Researcher: The target is a DUF4259 domain-containing protein from Actinomycetes, possibly just one domain of it, and the binder is a nanobody.

Target sequence: MGSWGTGPFDNDDAMDFFGELELADPDKAMTRVRDVLVATVERPGCLEVSEANVAVAAAALVAAGRSRFARSGSQVVDEWLSTHRPHASQDDQELAIRALDRVCGTDSEWLELWQTAGKEQDVRACVENLKRVLSS

Starting nanobody: EVQLVESGGGLVQAGGSLRLSCAASGFTLSEHYVGWYRQAPGKQRVVVASIGKYGWINYPDSVKGRFTISRDNAKNTVYLQMNSLKPEDTAVYYCAKYKYRRGELIIHWGQGTQVTVSS

A model of the two together, with the target as the first chain:
Amino acid sequence: MGSWGTGPFDNDDAMDFFGELELADPDKAMTRVRDVLVATVERPGCLEVSEANVAVAAAALVAAGRSRFARSGSQVVDEWLSTHRPHASQDDQELAIRALDRVCGTDSEWLELWQTAGKEQDVRACVENLKRVLSS
Amino acid sequence: EVQLVESGGGLVQAGGSLRLSCAASGFTLSEHYVGWYRQAPGKQRVVVASIGKYGWINYPDSVKGRFTISRDNAKNTVYLQMNSLKPEDTAVYYCAKYKYRRGELIIHWGQGTQVTVSS
């Protein structure tokens, strides 16, 4: 399973997570998003790359609930958002920011992977853009 | 070769129970999103239970509390326990695996198993 870019949905982990939401009851999609974000923030020990990829995707969906003009970088996800755009509370926004900080923090292999790939600035820019949307 | 083989369907009286099995070969079940779907005559195929790669289980309200999906990774098999069956549960039940590859959805379906609930 791999990545083909640095955007929130440019990897198989993120798209598989989206697939779970796509087939779920629309009323329950945000609940699943929150569960992922809580699990990320509360993760004891080392956060694995696949967990971090899903957390960034979940945060991007919260950001989409904040701004109807936010784009995921995936045509499939954007088509789903056009009819299922989630409503994000202030608590959801704060939770998403904490999860992104966890992804970029200590005990996370995610940033080291991108550093090795020569893409650290790209993924940091992605995270900072998401945090900007989530804070506005 | 990816294969999904459903079994356990049949005729049952309303209020009864059935357990469906989906035996998978050619892929590792725990690394995929897997679901049970049903198609009643003249209707679209709809999801009735799903279990994701990360263990998230989902049911629509119409079956919640009555149906239970489970996975046995050692046997590479997914189950659907169906309790308190109603005539409106009559359908062909399908197992399917889903996976996105580079943004493209790839679906494999089983052949289906008939479930008939008589009143």

What is the site like?

Modeller: It is mostly helical and rich in acids, including target Asp12, Asp16, Glu20 and Glu22. Among them lie nonpolar residues such as Met15, Phe17 and Leu23, and the positively charged Arg32. Numbering is sequential along each chain, with no antibody scheme. The structures and all effects on binding are computed, not measured.

Researcher: What does Tyr54→Asn do in the binder's CDR2?

Modeller: It ranks about level with the start, which remains the running best. Tyr54 only grazes target Glu20, Arg32, Ser50 and Val54, and asparagine just brushes Arg32, so there seems little to lose.

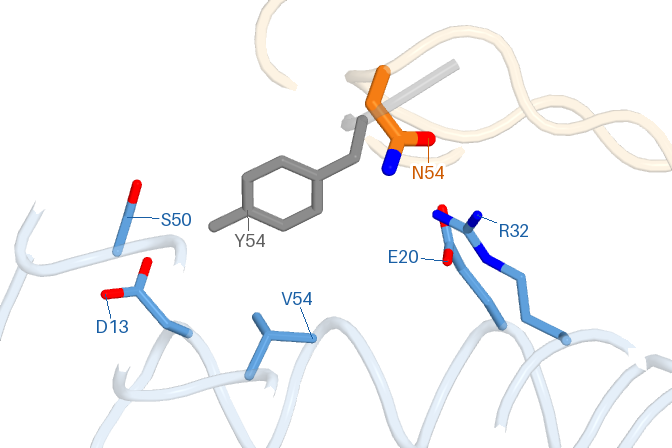
Tyr54→Asn near target Glu20, Arg32, Ser50 and Val54, with the old side chain gray, the new one orange and target residues blue. In every panel, a dashed line is a polar contact in that particular model; the text follows the consensus of the predictions, so the two can differ.

Researcher: And Trp56→Glu, in the same loop?

Modeller: That variant ranks worse and is dropped. The tryptophan rests against target Glu20, Leu21, Ala24 and Arg32. With glutamate there is no reliably predicted complex, so I can only infer that a small acid is a poor substitute for a broad ring, especially beside target Glu20.

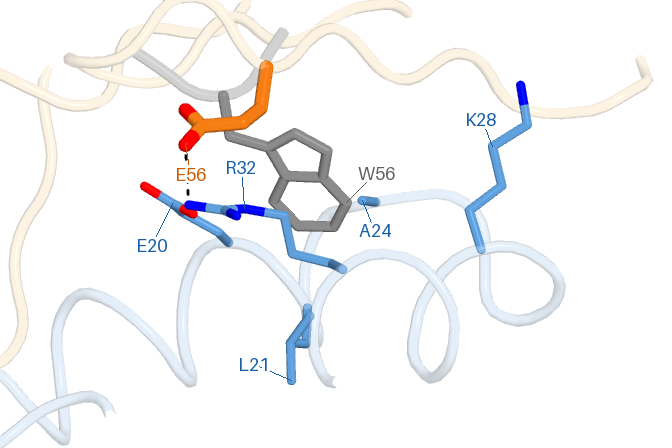
Trp56→Glu, with target Glu20, Leu21, Ala24 and Arg32.

Researcher: How does Tyr100→Leu fare in CDR3?

Modeller: It ranks worse, so tyrosine stays. Tyr100 lies against target Met15, hydrogen-bonds to Glu22 and makes a backbone hydrogen bond with Asp16. The leucine variant cannot be placed with confidence. Leucine is nonpolar but lacks the flat ring and hydroxyl, which may explain the drop.

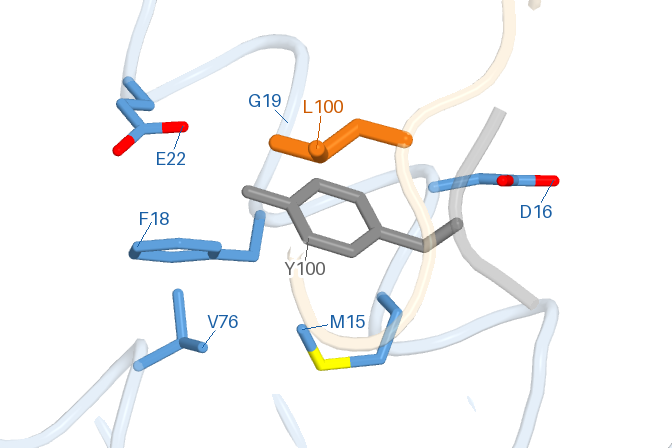
Tyr100→Leu, with target Met15, Asp16, Phe18 and Glu22.

Researcher: What about Tyr33→Gln in CDR1?

Modeller: This ranks better and becomes the running best. Tyrosine leans on target Glu20 and Leu23. Glutamine keeps the Glu20 contact and adds a hydrogen bond to that residue's backbone, while binder Tyr100 gains packing against target Asp16. A flexible amide probably suits this exposed backbone better than a bulky ring does.

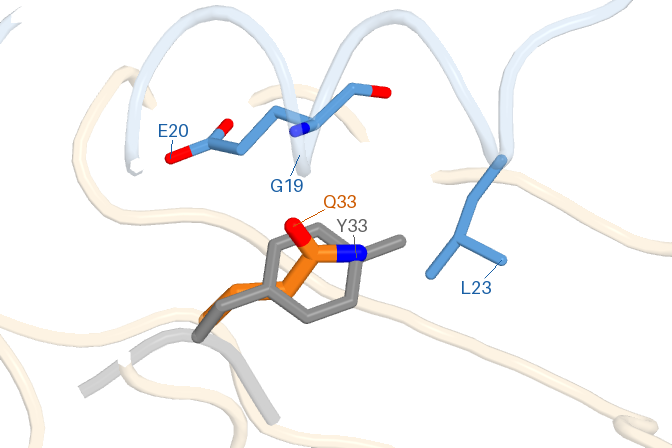
Tyr33→Gln, with target Gly19, Glu20 and Leu23.

Researcher: With Gln33 in place, what comes of Lys53→Arg in CDR2 together with Arg102→Gly in CDR3?

Modeller: The ranking hardly moves, and neither is kept. Binder position 53 retains its hydrogen bond to target Glu20, and position 102 its bond to target Asp12. Both use the binder's backbone, which would explain why they survive a change of side chain.

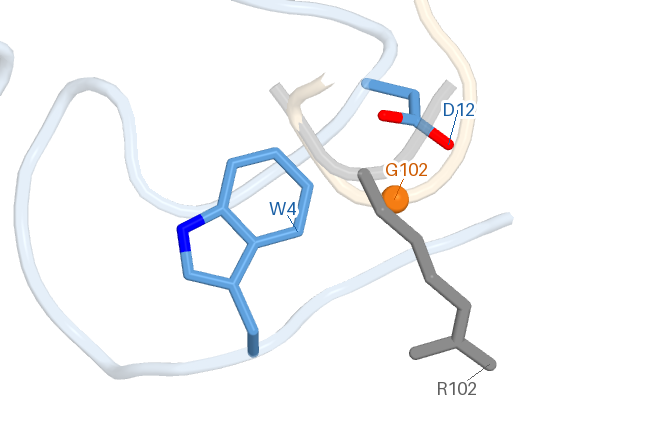
Arg102→Gly, with target Trp4 and Asp12.

Researcher: And Arg102→Gly alone?

Modeller: Again it ranks about the same, and arginine stays. Glycine preserves the backbone bond to target Asp12. Binder Tyr100 loses its hydrogen bond to target Glu22 at no evident cost, suggesting that this bond is not the tyrosine's main contribution.

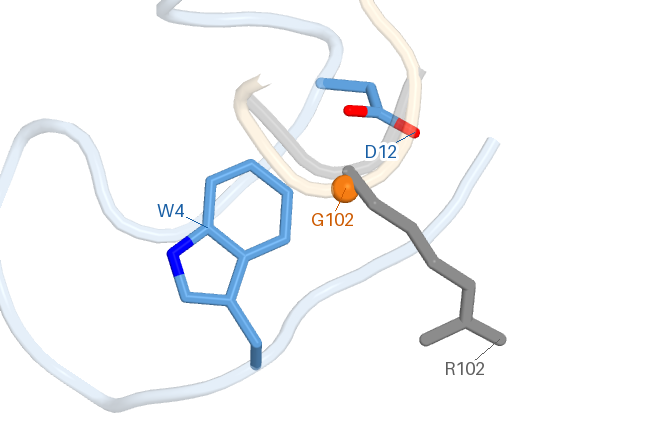
Arg102→Gly, beside target Trp4 and Asp12.

Researcher: What does Trp56→Glu do in the design carrying Gln33?

Modeller: It ranks far worse and is discarded. Here the tryptophan touches target Phe17, Glu20, Leu21, Arg32 and Val36, and the glutamate variant again has no dependable placement. The ring appears to cover a substantially nonpolar patch, where a carboxylate would be costly to bury.

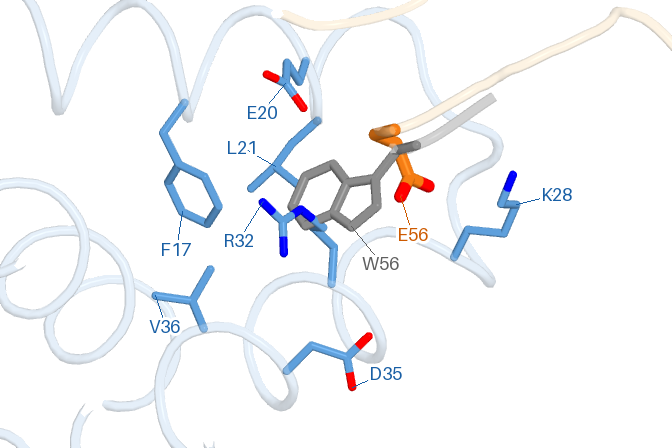
Trp56→Glu, with target Phe17, Glu20, Leu21, Arg32 and Val36.

Researcher: How about Arg102→Lys?

Modeller: It roughly ties with the running best and is not adopted. Lysine keeps the backbone bond to target Asp12 and adds contact with Trp4. Binder Tyr100 meanwhile trades packing against target Asp16 for Val76. Swapping one long, positive side chain for another seems to matter little here.

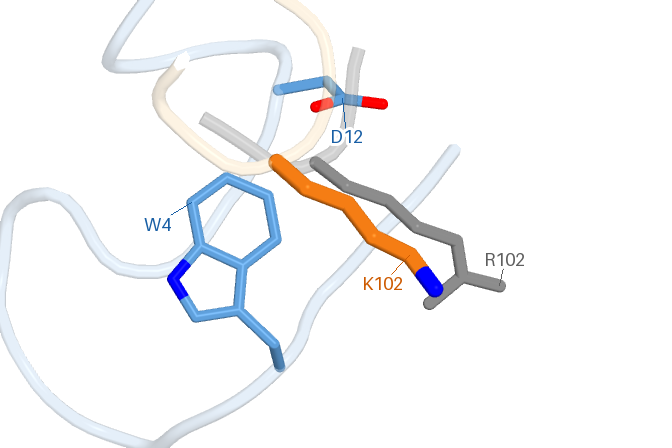
Arg102→Lys, with target Trp4 and Asp12.

Researcher: What happens with Tyr98→Arg, also in CDR3?

Modeller: The variant ranks far better and is carried forward. Tyrosine sits against target Leu23; arginine holds that contact and adds a salt bridge to Glu22. Its long aliphatic stem can pack while its charged tip meets the acid, a likely reason for the gain. Binder Gln33 also shifts its hydrogen bond from the backbone of target Glu20 to that of Gly19, and binder Tyr100 exchanges packing on target Asp16 for Val76.

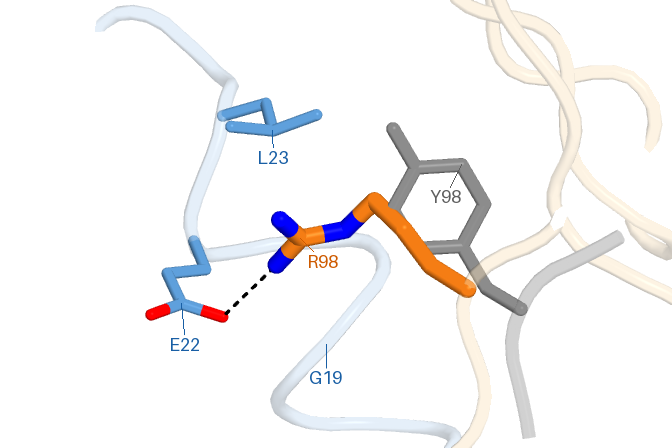
Tyr98→Arg, with target Gly19, Glu22 and Leu23.

Researcher: And next door, Lys99→Tyr?

Modeller: It ranks better, giving a new running best. Lysine forms a salt bridge with target Asp16, whereas tyrosine scarcely reaches that residue. The contacts do not explain the improvement, though they show that a design can lose a salt bridge and still move up.

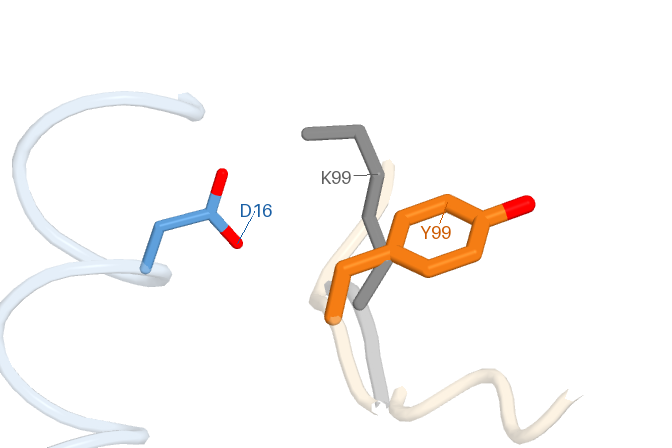
Lys99→Tyr, with target Asp16.

Researcher: What if Tyr54→Lys is paired with Arg102→Met?

Modeller: The rank is essentially unchanged, so both are left behind. Tyr54 now packs against target Glu20, while lysine only skims Arg32. Methionine reproduces the arginine's contact with target Trp4 and backbone bond to Asp12. Among other shifts, binder Lys53 gains a salt bridge to target Asp16, and binder Asn58 loses its hydrogen bond to target Arg32. Gains and losses may cancel.

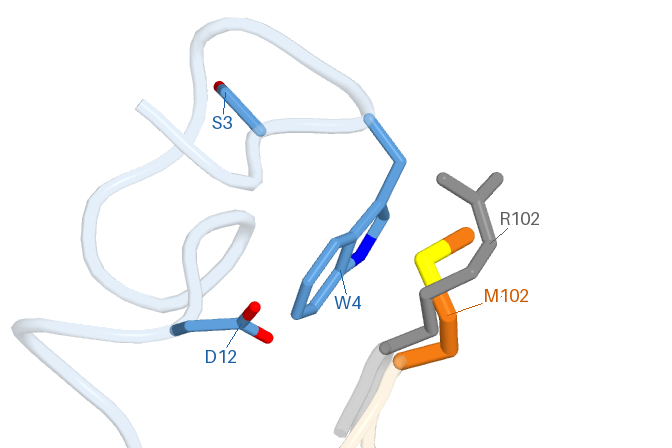
Arg102→Met, with target Ser3, Trp4 and Asp12.

Researcher: Where does Asn58→Lys, in CDR2, come out?

Modeller: Far worse in the ranking, so asparagine stays. Asn58 rests on target Leu23 and Ala24 and hydrogen-bonds to Arg32. Lysine keeps the packing but bonds to the Leu23 backbone instead. The likely cost is giving up the link to target Arg32 while bringing a positive charge near it.

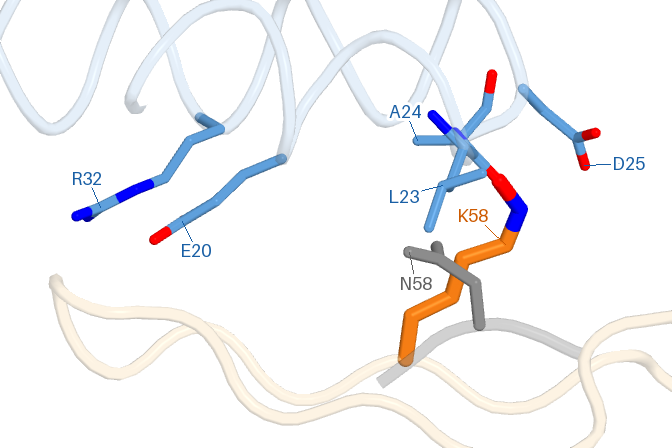
Asn58→Lys, with target Leu23, Ala24 and Arg32.

Researcher: What is the effect of Tyr100→Arg?

Modeller: It ranks far worse and is not kept. In the running best, the tyrosine nestles among target Met15, Phe18, Gly19, Glu22 and Val76. Arginine makes a salt bridge with Glu22, but loses the Gly19 and Val76 contacts and the backbone bond to Asp16. Together with the leucine result, this suggests that the ring's fit matters more than charge or nonpolar character alone.

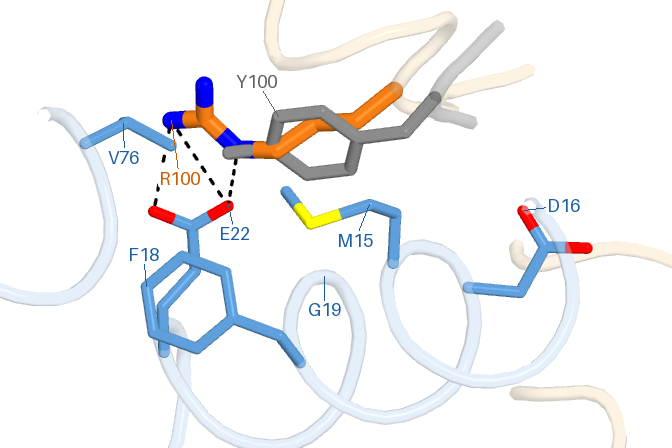
Tyr100→Arg, with target Met15, Asp16, Phe18, Gly19, Glu22 and Val76.

Researcher: And Asn58→Arg?

Modeller: This too ranks far worse, leaving the running best as it is. Like lysine, arginine bonds to the backbone of target Leu23 in place of Arg32. It also loses the Ala24 contact, and the salt bridge from binder framework Lys64 to target Asp25 disappears. Both results point to positive charge being unwelcome at binder position 58.

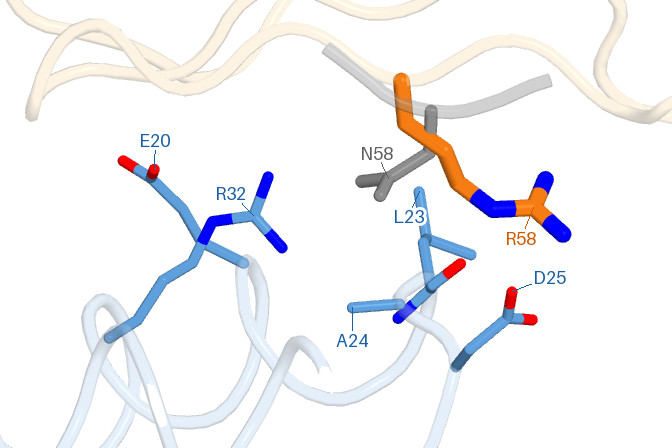
Asn58→Arg, with target Leu23, Ala24, Asp25 and Arg32.

Researcher: How do Ile57→Thr and Asn58→Asp fare together in CDR2?

Modeller: The pair ranks better, and both join the running best. Isoleucine makes only glancing contact with target Arg32, whereas Thr57 hydrogen-bonds to it through its own backbone. Asp58 stays against target Leu23 and Ala24 and turns the hydrogen bond with Arg32 into a salt bridge. Aspartate offers asparagine's shape with a complementary charge, which plausibly helps, but neither mutation can be credited alone.

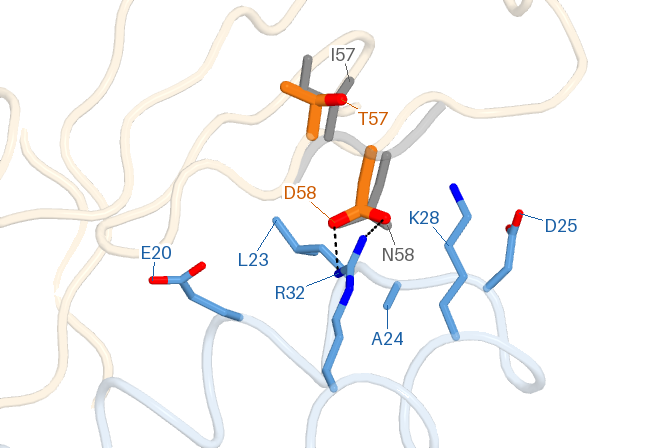
Ile57→Thr and Asn58→Asp, with target Leu23, Ala24, Lys28 and Arg32.

Researcher: What about Tyr54→Asp on that design?

Modeller: It ranks worse, so Tyr54 remains. The ring now lies against target Phe17 and Glu20. Aspartate gains a salt bridge to Arg32 but sits close to the negative Glu20. Although binder Asp58 picks up a salt bridge to target Lys28, binder Gln33, Trp56 and Thr57 lose their respective contacts with target Gly19, Phe17 and Arg32. Since earlier designs tolerate asparagine here, and lysine within a pair, repulsion and disturbed neighbours seem likelier causes than loss of the ring.

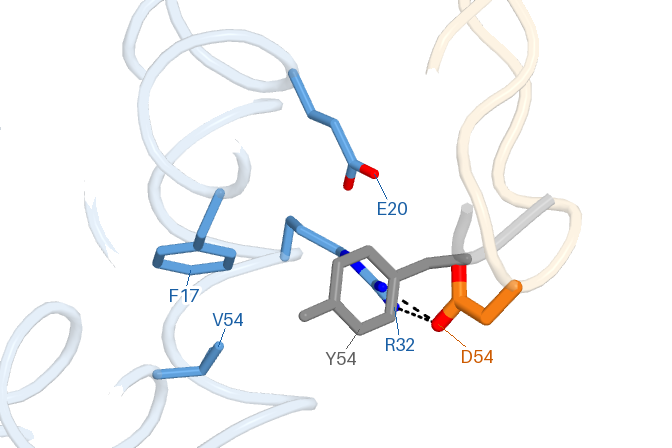
Tyr54→Asp, with target Phe17, Glu20 and Arg32.

Researcher: And Gln33→Arg combined with Asp58→Asn?

Modeller: That variant ranks far worse, and neither mutation is kept. Arg33 forms a salt bridge with target Glu20, but gives up the bond to the Gly19 backbone and comes near the positive Arg32. Asn58 has only a hydrogen bond to target Arg32 and loses contact with Leu23. Binder Arg98 and Tyr100 also lose their contacts with target Gly19. Either mutation, or both, could be responsible.

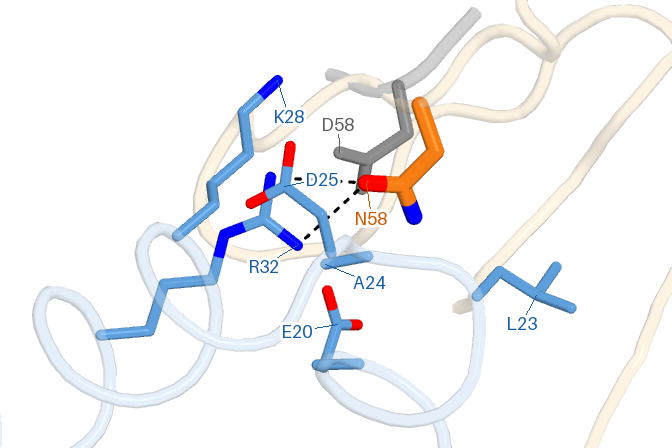
Asp58→Asn, with target Leu23, Ala24 and Arg32.

Researcher: Which design is best overall?

Modeller: The one carrying Tyr33→Gln, Ile57→Thr, Asn58→Asp, Tyr98→Arg and Lys99→Tyr. It ranks far better than the start, and its interface is predicted with confidence.

Its sequence: EVQLVESGGGLVQAGGSLRLSCAASGFTLSEHQVGWYRQAPGKQRVVVASIGKYGWTDYPDSVKGRFTISRDNAKNTVYLQMNSLKPEDTAVYYCAKRYYRRGELIIHWGQGTQVTVSS

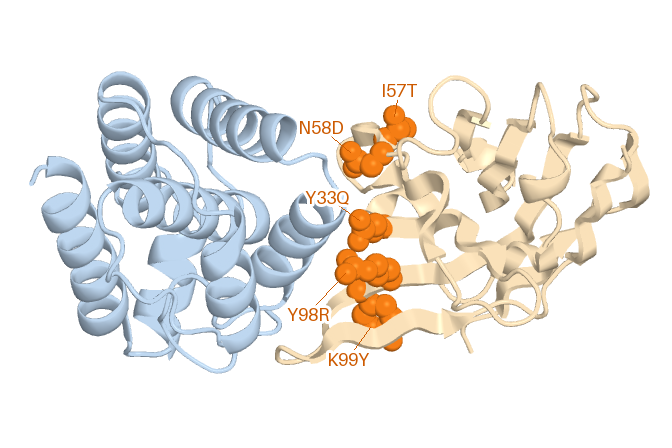
The whole final complex, with the target pale blue, the binder pale orange and side chains that differ from the start as orange spheres.

Researcher: So what does this target want from a binder?

Modeller: The predictions favor two aromatic anchors on the binder: Trp56 against target Phe17, Glu20 and Arg32, and Tyr100 among target Met15, Phe18, Gly19, Glu22 and Val76. Around them, they favor locally matched charges. Binder Arg98 reaches target Glu22 while resting on Leu23, and binder Asp58, together with Thr57, engages target Arg32. At binder position 33 they prefer a glutamine that can bond to the target's backbone, and at 99 tyrosine over lysine, for unclear reasons. Binder position 102 bonds through its backbone and accepts varied side chains.

They disfavor an acid at binder position 54 or 56, a positive side chain at 58, and leucine or arginine in place of Tyr100. Although the site is acidic overall, a new salt bridge appears to help predicted binding only when the surrounding packing survives and no like charge sits close by.